An aspartate set among hydrophobic side chains on a strand marks this site on cytochrome c-type biogenesis protein CcmE, and the binder facing it is an antibody Fv. Every structure and effect on binding described here is computed, and none is measured.

Target sequence: MVFYVTPTDAMEQNKANPRKTKFRLGGLVLEGSVVQPASSPEMEFVVTDLITDILVRYKGALPDLFREGHSVVVEGFVRPNVFFSATEVLAKHDEKYMPGEVAAAIEKNKKKLEEDKEEGSAALAVADEKK

Starting design: VH: QVQLVQSGAEVKKPGASVKVSCKAFGYTFTRNIMHWVRQAPGQGLEWVGWILPRLGLTRYAQKFQGRVTMTRDTSISTAYMELSRLRSDDTAVYYCARASSSSATAMGSWGQGTMVTVSS VL: DIQMTQSPSSVSASVGDRVTIACQASQYISDYLNWYQQRPGKAPQLLIYAASNLHSGVPSRFSGSGSGTDFTLTINSLQPEDFATYYCQQYTRGTSTFGGGTKLEIK

Folding the sequences together gives this model.
């Protein structure tokens, strides 16, 4: 069976009970994170749900629809060195084409980050006015 | 309002090391890549590398590979760049710059710069 | 590494002039090209990101165009505060390089 999880859920589940079988990790490709180190045949990139980041390593060609800043699904395992060893990369062009539960979790995290920024900015603005 | 505050000017001898700090304010430090860029007097901008603060993942320009180390302390929202085996052509202003949230390939907020002078 | 060739290295112009600055990448970079302005003694400031998008607060007299390998920054109707050095910067596949800069001087 293949399960879809967010980076946050994957790391929590791995701490409690490491998976023995492949699973799917859904998230956003962190813009600017895609590299191929000179000393490695593997591509590296970061997958995030805006709360947790996981380094992904993948040996192979990235699919045509793969883009930084966009949704992605990777299949593989969390390794002991706290990276995801991907055996497949599935590009999702439309962020709405992610499994609904995963897409909902990412949208929730996005809204929370926006709310936290607004509260922080308002507090700074009030402090500035009082001076 | 994003602010990056860097450590003060340094004077070093050839062969020494320097460590410049960059303290971040007004955003979630772990959310954005932090770049380091230098500028020798009268010269252009030169990219040194970046760090992703949440993971400590780094990438360096090939020219600096083996001499530069970028680190961070997320508990105090501070990034560091250390350059070893200094020589006179390392004399420059060193900037930290935060990757923009809306365009992570762009450096939207810059520190004030740290002058590092390497002379015998 | 991707090399960025910026031209001209300097240009003299008058207030009110239109100035065009070119930047060429040694290989395809799509629209991952940014422009910065640096006034003497100051840190650089972002002008344009992703080839053509104005950064917040940047006057509309600045514009960027291009894709692939050839990019242009245009300043319409120069103002006194526009006399500065301009840099292009590419960022692809996790690394970045800057062009050599264009110094814009008052005539």
């Amino acid at each position: 069976m293949v399960f879809y999880v967010t980076p946050t859920d994957a790391m929590e589940q791995n701490k409690a009970n490491p998976r023995k079988t492949k699973f799917r990790l859904g998230g956003l490709v962190l813009e600017g994170s895609v590299v191929q180190p000179a000393s490695s045949p593997e591509m590296e990139f970061v997958v995030t749900d805006l709360i947790t980041d996981i380094l992904v390593r993948y040996k192979g060609a990235l699919p045509d629809l793969f883009r930084e800043g966009h949704s992605v699904v990777v299949e593989g395992f969390v390794r002991p060195n706290v990276f995801f060893s991907a055996t497949e990369v599935l590009a999702k062009h439309d962020e709405k084409y992610m499994p609904g539960e995963v897409a909902a979790a990412i949208e929730k995290n996005k809204k929370k980050l926006e709310e936290d920024k607004e509260e922080g900015s308002a507090a700074l603005a009030v402090a500035d006015e009082k001076k | 309002q994003v602010q990056l505050v860097q450590s003060g000017a340094e004077v070093k001898k050839p062969g020494a090391s320097v460590k410049v700090s960059c303290k971040a304010f007004g955003y979630t430090f772990t959310r954005n890549i932090m770049h380091w860029v230098r500028q020798a007097p009268g010269q252009g901008l030169e990219w040194v590398g970046w760090i992703l603060p949440r993971l400590g993942l780094t990438r360096y320009a090939q020219k600096f590979q083996g001499r530069v180390t970028m680190t961070r302390d997320t508990s105090i929202s501070t990034a560091y760049m250390e350059l070893s085996r200094l020589r006179s052509d390392d004399t420059a202003v060193y900037y930290c710059a935060r990757a923009s949230s809306s365009s992570a390939t762009a450096m939207g907020s810059w520190g004030q710069g740290t002058m590092v002078t390497v002379s015998s | 590494d991707i090399q960025m060739t910026q031209s001209p290295s300097s240009v003299s112009a008058s207030v009110g002039d239109r100035v065009t600055i070119a930047c060429q990448a040694s290989q395809y970079i799509s629209d991952y090209l940014n422009w910065y302005q640096q006034r003497p003694g100051k840190a650089p400031q972002l002008l344009i990101y992703a080839a053509s998008n104005l950064h917040s607060g940047v006057p509309s007299r600045f514009s960027g165009s291009g894709s692939g390998t050839d990019f242009t920054l245009t300043i319409n109707s120069l103002q006194p505060e526009d006399f500065a050095t301009y840099y292009c910067q590419q960022y692809t596949r996790g690394t970045s390089t800057f062009g050599g800069g264009t110094k814009l001087e008052i005539k």

Numbering runs sequentially along each chain. Binder residues are labelled VH or VL, and the rest belong to the target.

At the start, that aspartate, Asp53, lies against VH Arg54 and VH Leu55, while VH Leu52 covers Leu30 and Val46. VH Arg59 pairs with Glu44, and VL Tyr91 and VL Gly94 hydrogen-bond to a loop's backbone at Gly32 and Val34, respectively.

The first step is VH R54N, and predicted affinity rises. The arginine makes a salt bridge with Asp53 and a hydrogen bond to the Ile51 backbone; the asparagine simply hydrogen-bonds to Asp53, in a shifted pose. A shorter polar side chain may let the loop settle better against the strand. The substitution is kept.

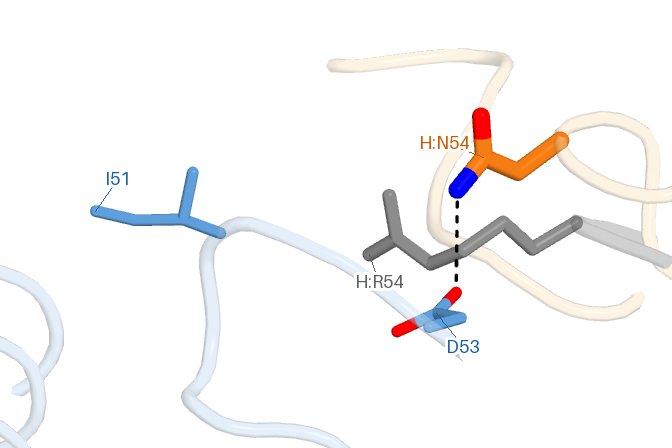
VH R54N beside Ile51 and Asp53, with the old side chain gray, the new one orange and target residues blue. These views use one predicted model apiece and draw its polar contacts as dashes; the discussion ignores those that don't recur across predictions.

VH R31I comes next and is computed to be unfavorable. In the best design so far, this CDR-H1 arginine forms a salt bridge with Asp53, hydrogen-bonds to Thr48 and rests on Leu50. Isoleucine can make neither polar contact, which may be why the variant has no reliable pose. Arginine stays.

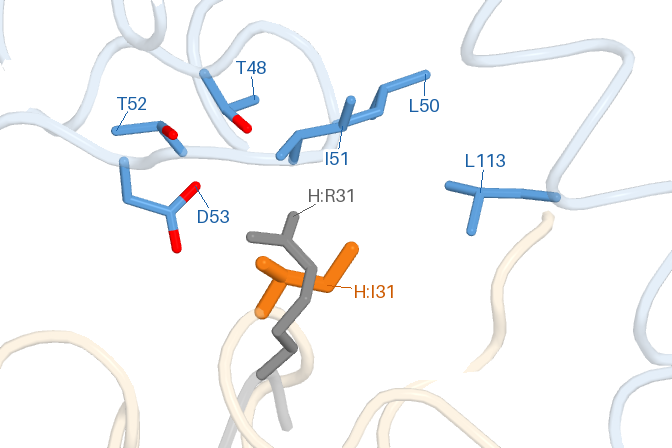
VH R31I with Thr48, Leu50, Asp53 and neighboring target residues.

With VH S109Y and VL Y91L together, predicted affinity falls sharply. VH Ser109 has no stable contact, whereas VL Tyr91 lies against Gly32 and bonds to its backbone, which a leucine side chain cannot do. The variant cannot be placed confidently and is dropped, although neither substitution can be blamed alone.

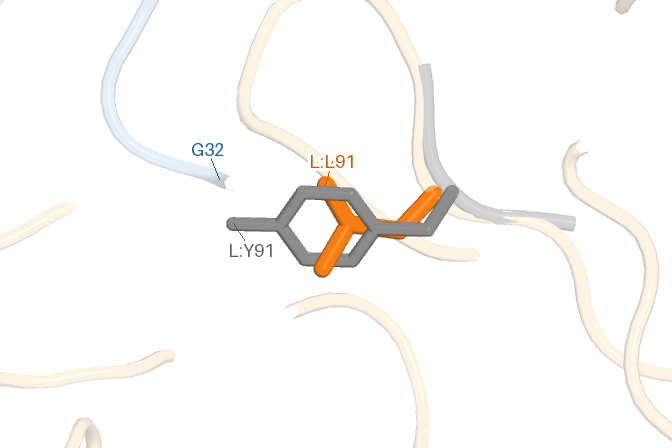
VL Y91L near Gly32, overlaid on the earlier pose.

VH N54F is computed to be strongly unfavorable. Phenylalanine removes the hydrogen bond to Asp53, and no dependable pose emerges. A bulky nonpolar ring is probably a poor neighbor for the carboxylate, so asparagine remains.

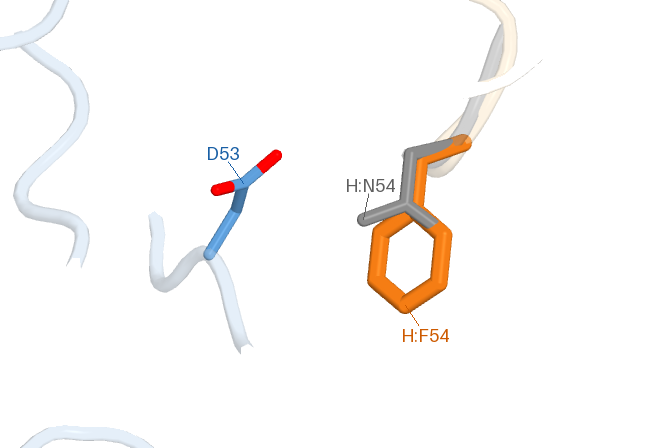
VH N54F near Asp53, overlaid on the earlier pose.

Also in CDR-H2, VH L52M makes predicted affinity fall steeply. The leucine sits against Leu30, while the methionine variant has no trustworthy placement. Both are hydrophobic, which suggests that leucine's branched shape matters, and it is retained.

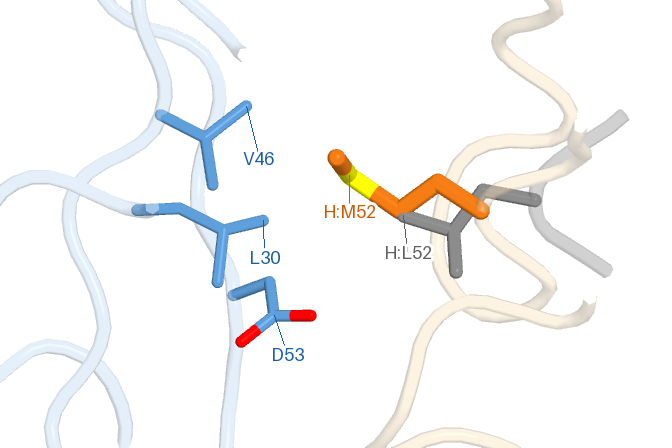
VH L52M with Leu30, Val46 and Asp53.

VH G108A leaves predicted affinity about the same. The pose moves, but neither glycine nor alanine keeps a contact with the target from this CDR-H3 position. The substitution is not carried forward.

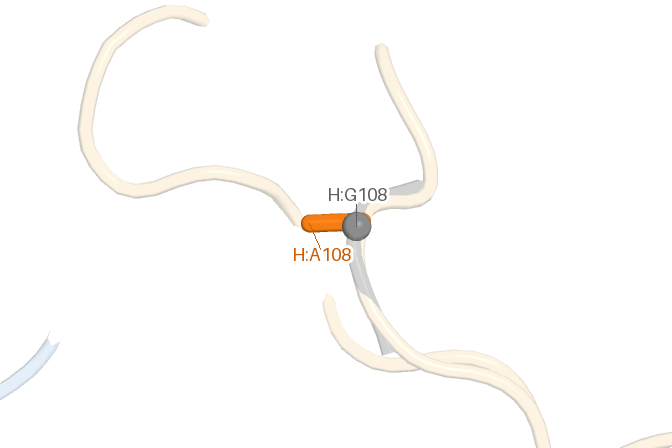
VH G108A, with the old binder overlaid on the new pose and no target residue close enough to draw.

Combining VH R31L with VH L55D is computed to be highly unfavorable. The first removes the salt bridge to Asp53 and the bond to Thr48. The second puts a negative charge where leucine touches Val46 and Asp53, inviting repulsion. Either could explain the lack of a settled pose, and both are discarded.

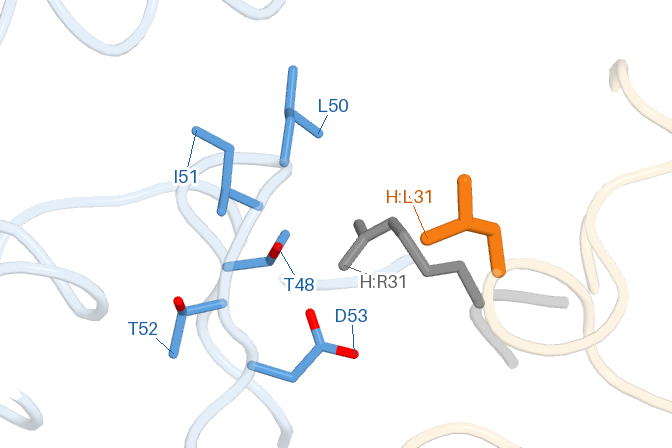
VH R31L near Thr48, Leu50 and Asp53, overlaid on the earlier pose.

At the next step, VH N32Y, predicted affinity rises. The asparagine has no regular partner, but tyrosine reaches Asp116, lying against it and forming a hydrogen bond. The pose shifts, and VH Ser100 gains a hydrogen bond to Glu118. The longer side chain appears to help engage this acidic loop, and it joins the best design so far.

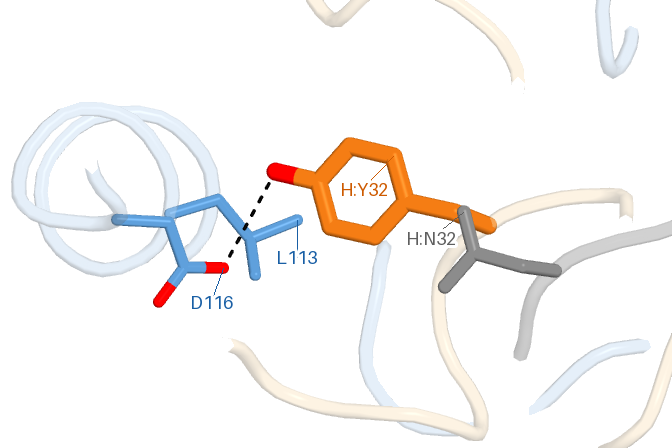
VH N32Y with Leu113 and Asp116.

VH R59N with VH S109I is computed to be unfavorable. VH Asn59 still touches Val35 but loses the salt bridge to Glu44, while VH position 109 trades a glancing contact with Glu119 for one with Glu118. New packing of VH Ile33 on Gly32 and VH Trp50 on Ser33 does not compensate. The missing charge pair is a plausible cause, though not tested separately, and neither substitution is kept.

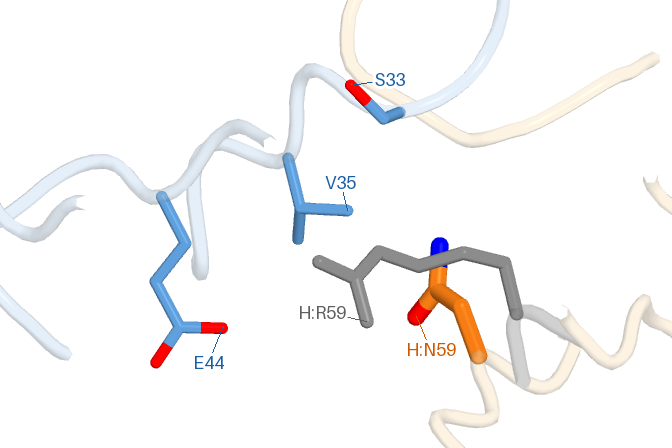
VH R59N with Ser33, Val35 and Glu44.

When VL Y32F is paired with VL Y91L, predicted affinity falls a long way. VL Tyr32 has no consistent contact to lose, but the bond from VL Tyr91 to the target's Gly32 is again removed, and the pose is uncertain. Two rejected pairs now share VL Y91L, which casts suspicion on it without isolating it.

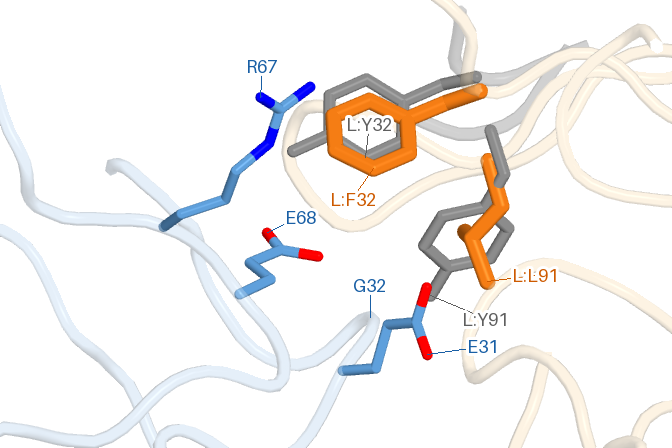
VL Y32F and VL Y91L near Glu31, Gly32, Arg67 and Glu68, overlaid on the earlier pose.

VH S109T plus VL G94T is computed to be very unfavorable. VH Ser109 only grazes Glu119, whereas VL Gly94 forms a backbone-to-backbone hydrogen bond with Val34. Threonine might crowd that close approach or reshape CDR-L3, but with two changes and no reliable pose, the cause stays open. Both are set aside.

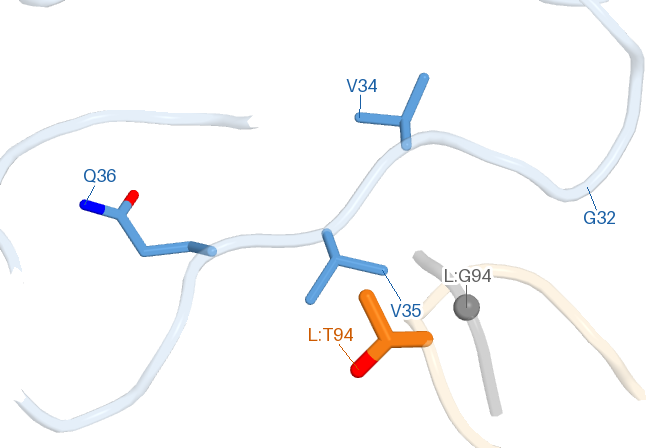
VL G94T near Gly32, Val34, Val35 and Gln36, overlaid on the earlier pose.

On its own, VH S109A is computed to be roughly neutral. The faint contact with Glu119 disappears, suggesting that the serine hydroxyl contributes little. This does not establish whether larger side chains fit, and serine stays.

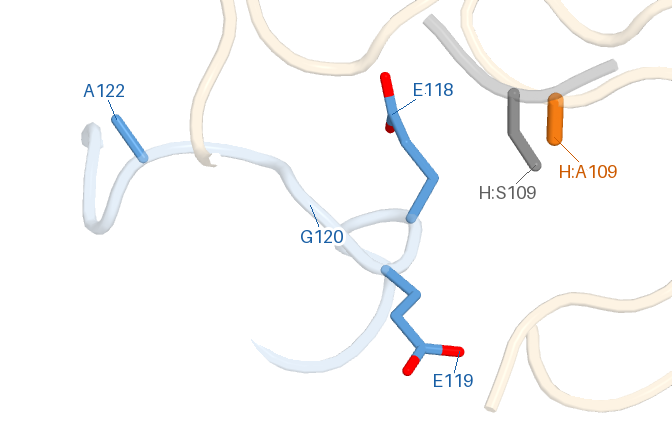
VH S109A with Glu118, Glu119, Gly120 and Ala122.

With VH S101R and VH T105V in CDR-H3, predicted affinity rises. The arginine preserves the serine's backbone hydrogen bond to Glu118, packs against that residue and adds bonds to the backbone of Glu114 and Asp116. Valine rests on Glu31 as threonine does, and VH Arg59 gains a bond to the Ser33 backbone. A long, positive hydrogen-bond donor should suit this acidic stretch, although the gain belongs to the pair. Both are carried forward.

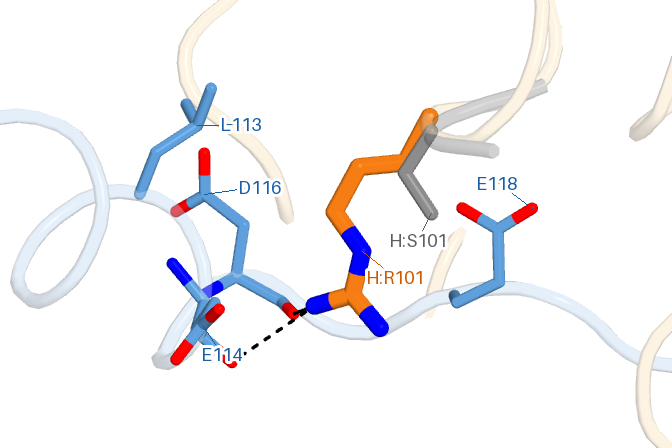
VH S101R with Leu113, Glu114, Asp116 and Glu118.

VH N54Y together with VH R59K makes predicted affinity fall heavily. Tyrosine puts a ring in place of the small amide bonded to Asp53, much as phenylalanine does. Lysine keeps the charge but may not reproduce arginine's combined contacts with Ser33, Val35 and Glu44. No convincing pose results, and the pair is rejected with its separate effects unresolved.

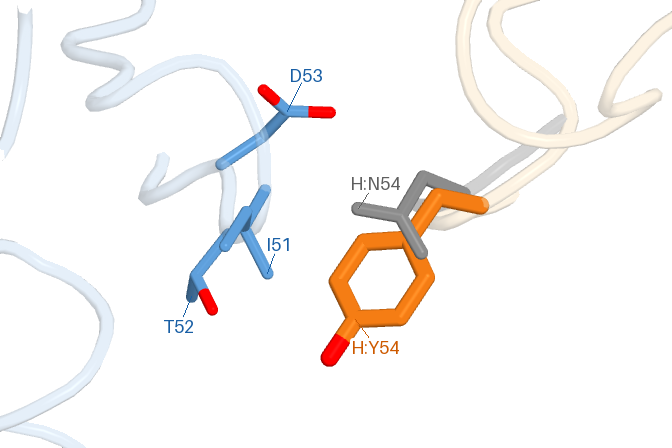
VH N54Y near Ile51, Thr52 and Asp53, overlaid on the earlier pose.

VH L52P is computed to be strongly unfavorable. Leucine by now touches Leu30, Val46 and Asp53, and proline holds none of them. The bond from VH Asn54 to Asp53 and the packing of VH Ala104 on Glu31 also vanish, although VH Trp50 now meets Gly32. Proline probably leaves the hydrophobic patch uncovered and may distort CDR-H2, so leucine stays.

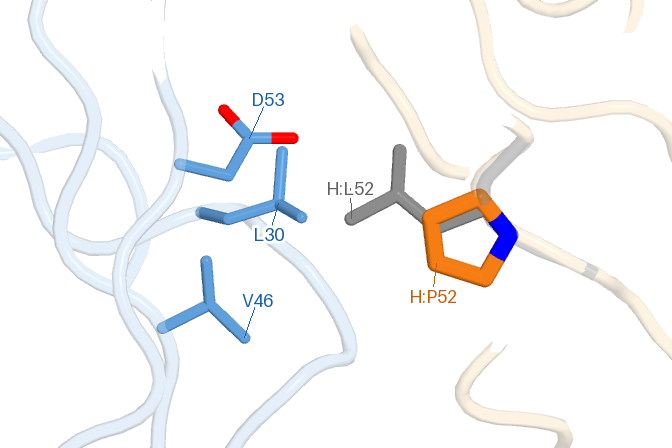
VH L52P with Leu30, Val46 and Asp53.

The best design overall carries R54N, N32Y, S101R and T105V, all in VH. Its predicted affinity is far above that of the start, and its interface is modelled with moderate confidence.

Final design: VH: QVQLVQSGAEVKKPGASVKVSCKAFGYTFTRYIMHWVRQAPGQGLEWVGWILPNLGLTRYAQKFQGRVTMTRDTSISTAYMELSRLRSDDTAVYYCARASRSSAVAMGSWGQGTMVTVSS VL: DIQMTQSPSSVSASVGDRVTIACQASQYISDYLNWYQQRPGKAPQLLIYAASNLHSGVPSRFSGSGSGTDFTLTINSLQPEDFATYYCQQYTRGTSTFGGGTKLEIK

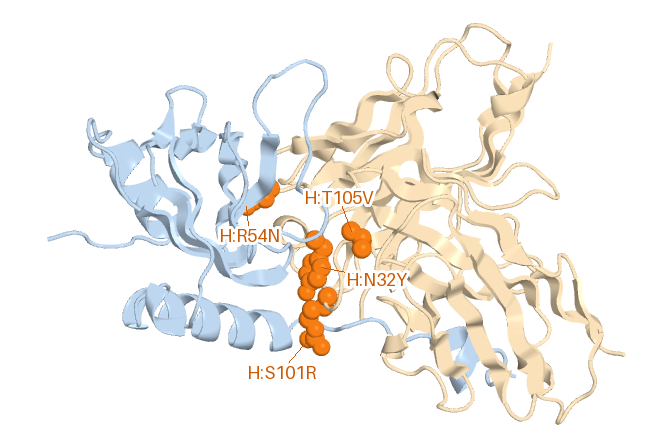
The whole final complex, with the target pale blue, the binder pale orange and side chains that differ from the start as orange spheres.

Around Asp53, the predictions favor a positive charge from VH Arg31 and a compact hydrogen-bonding partner in VH Asn54, with VH Leu52 and VH Leu55 covering the adjacent hydrophobic surface. Along the stretch from Leu113 to Glu118, they favor side chains with reach: VH Tyr32, which ends up against Leu113, and VH Arg101, tested only alongside VH Val105 at Glu31. On the evidence of paired substitutions, they also favor keeping VH Arg59 for Glu44, and VL Tyr91 and VL Gly94 by the Gly32 loop, although the glycine's bond is not among the final contacts.

Alanine at VH position 108 or 109 offers no computed gain. The changes to avoid are aromatic rings at VH position 54, aliphatic replacements for VH Arg31, methionine or proline at VH position 52 and, less certainly, an acidic side chain facing Asp53.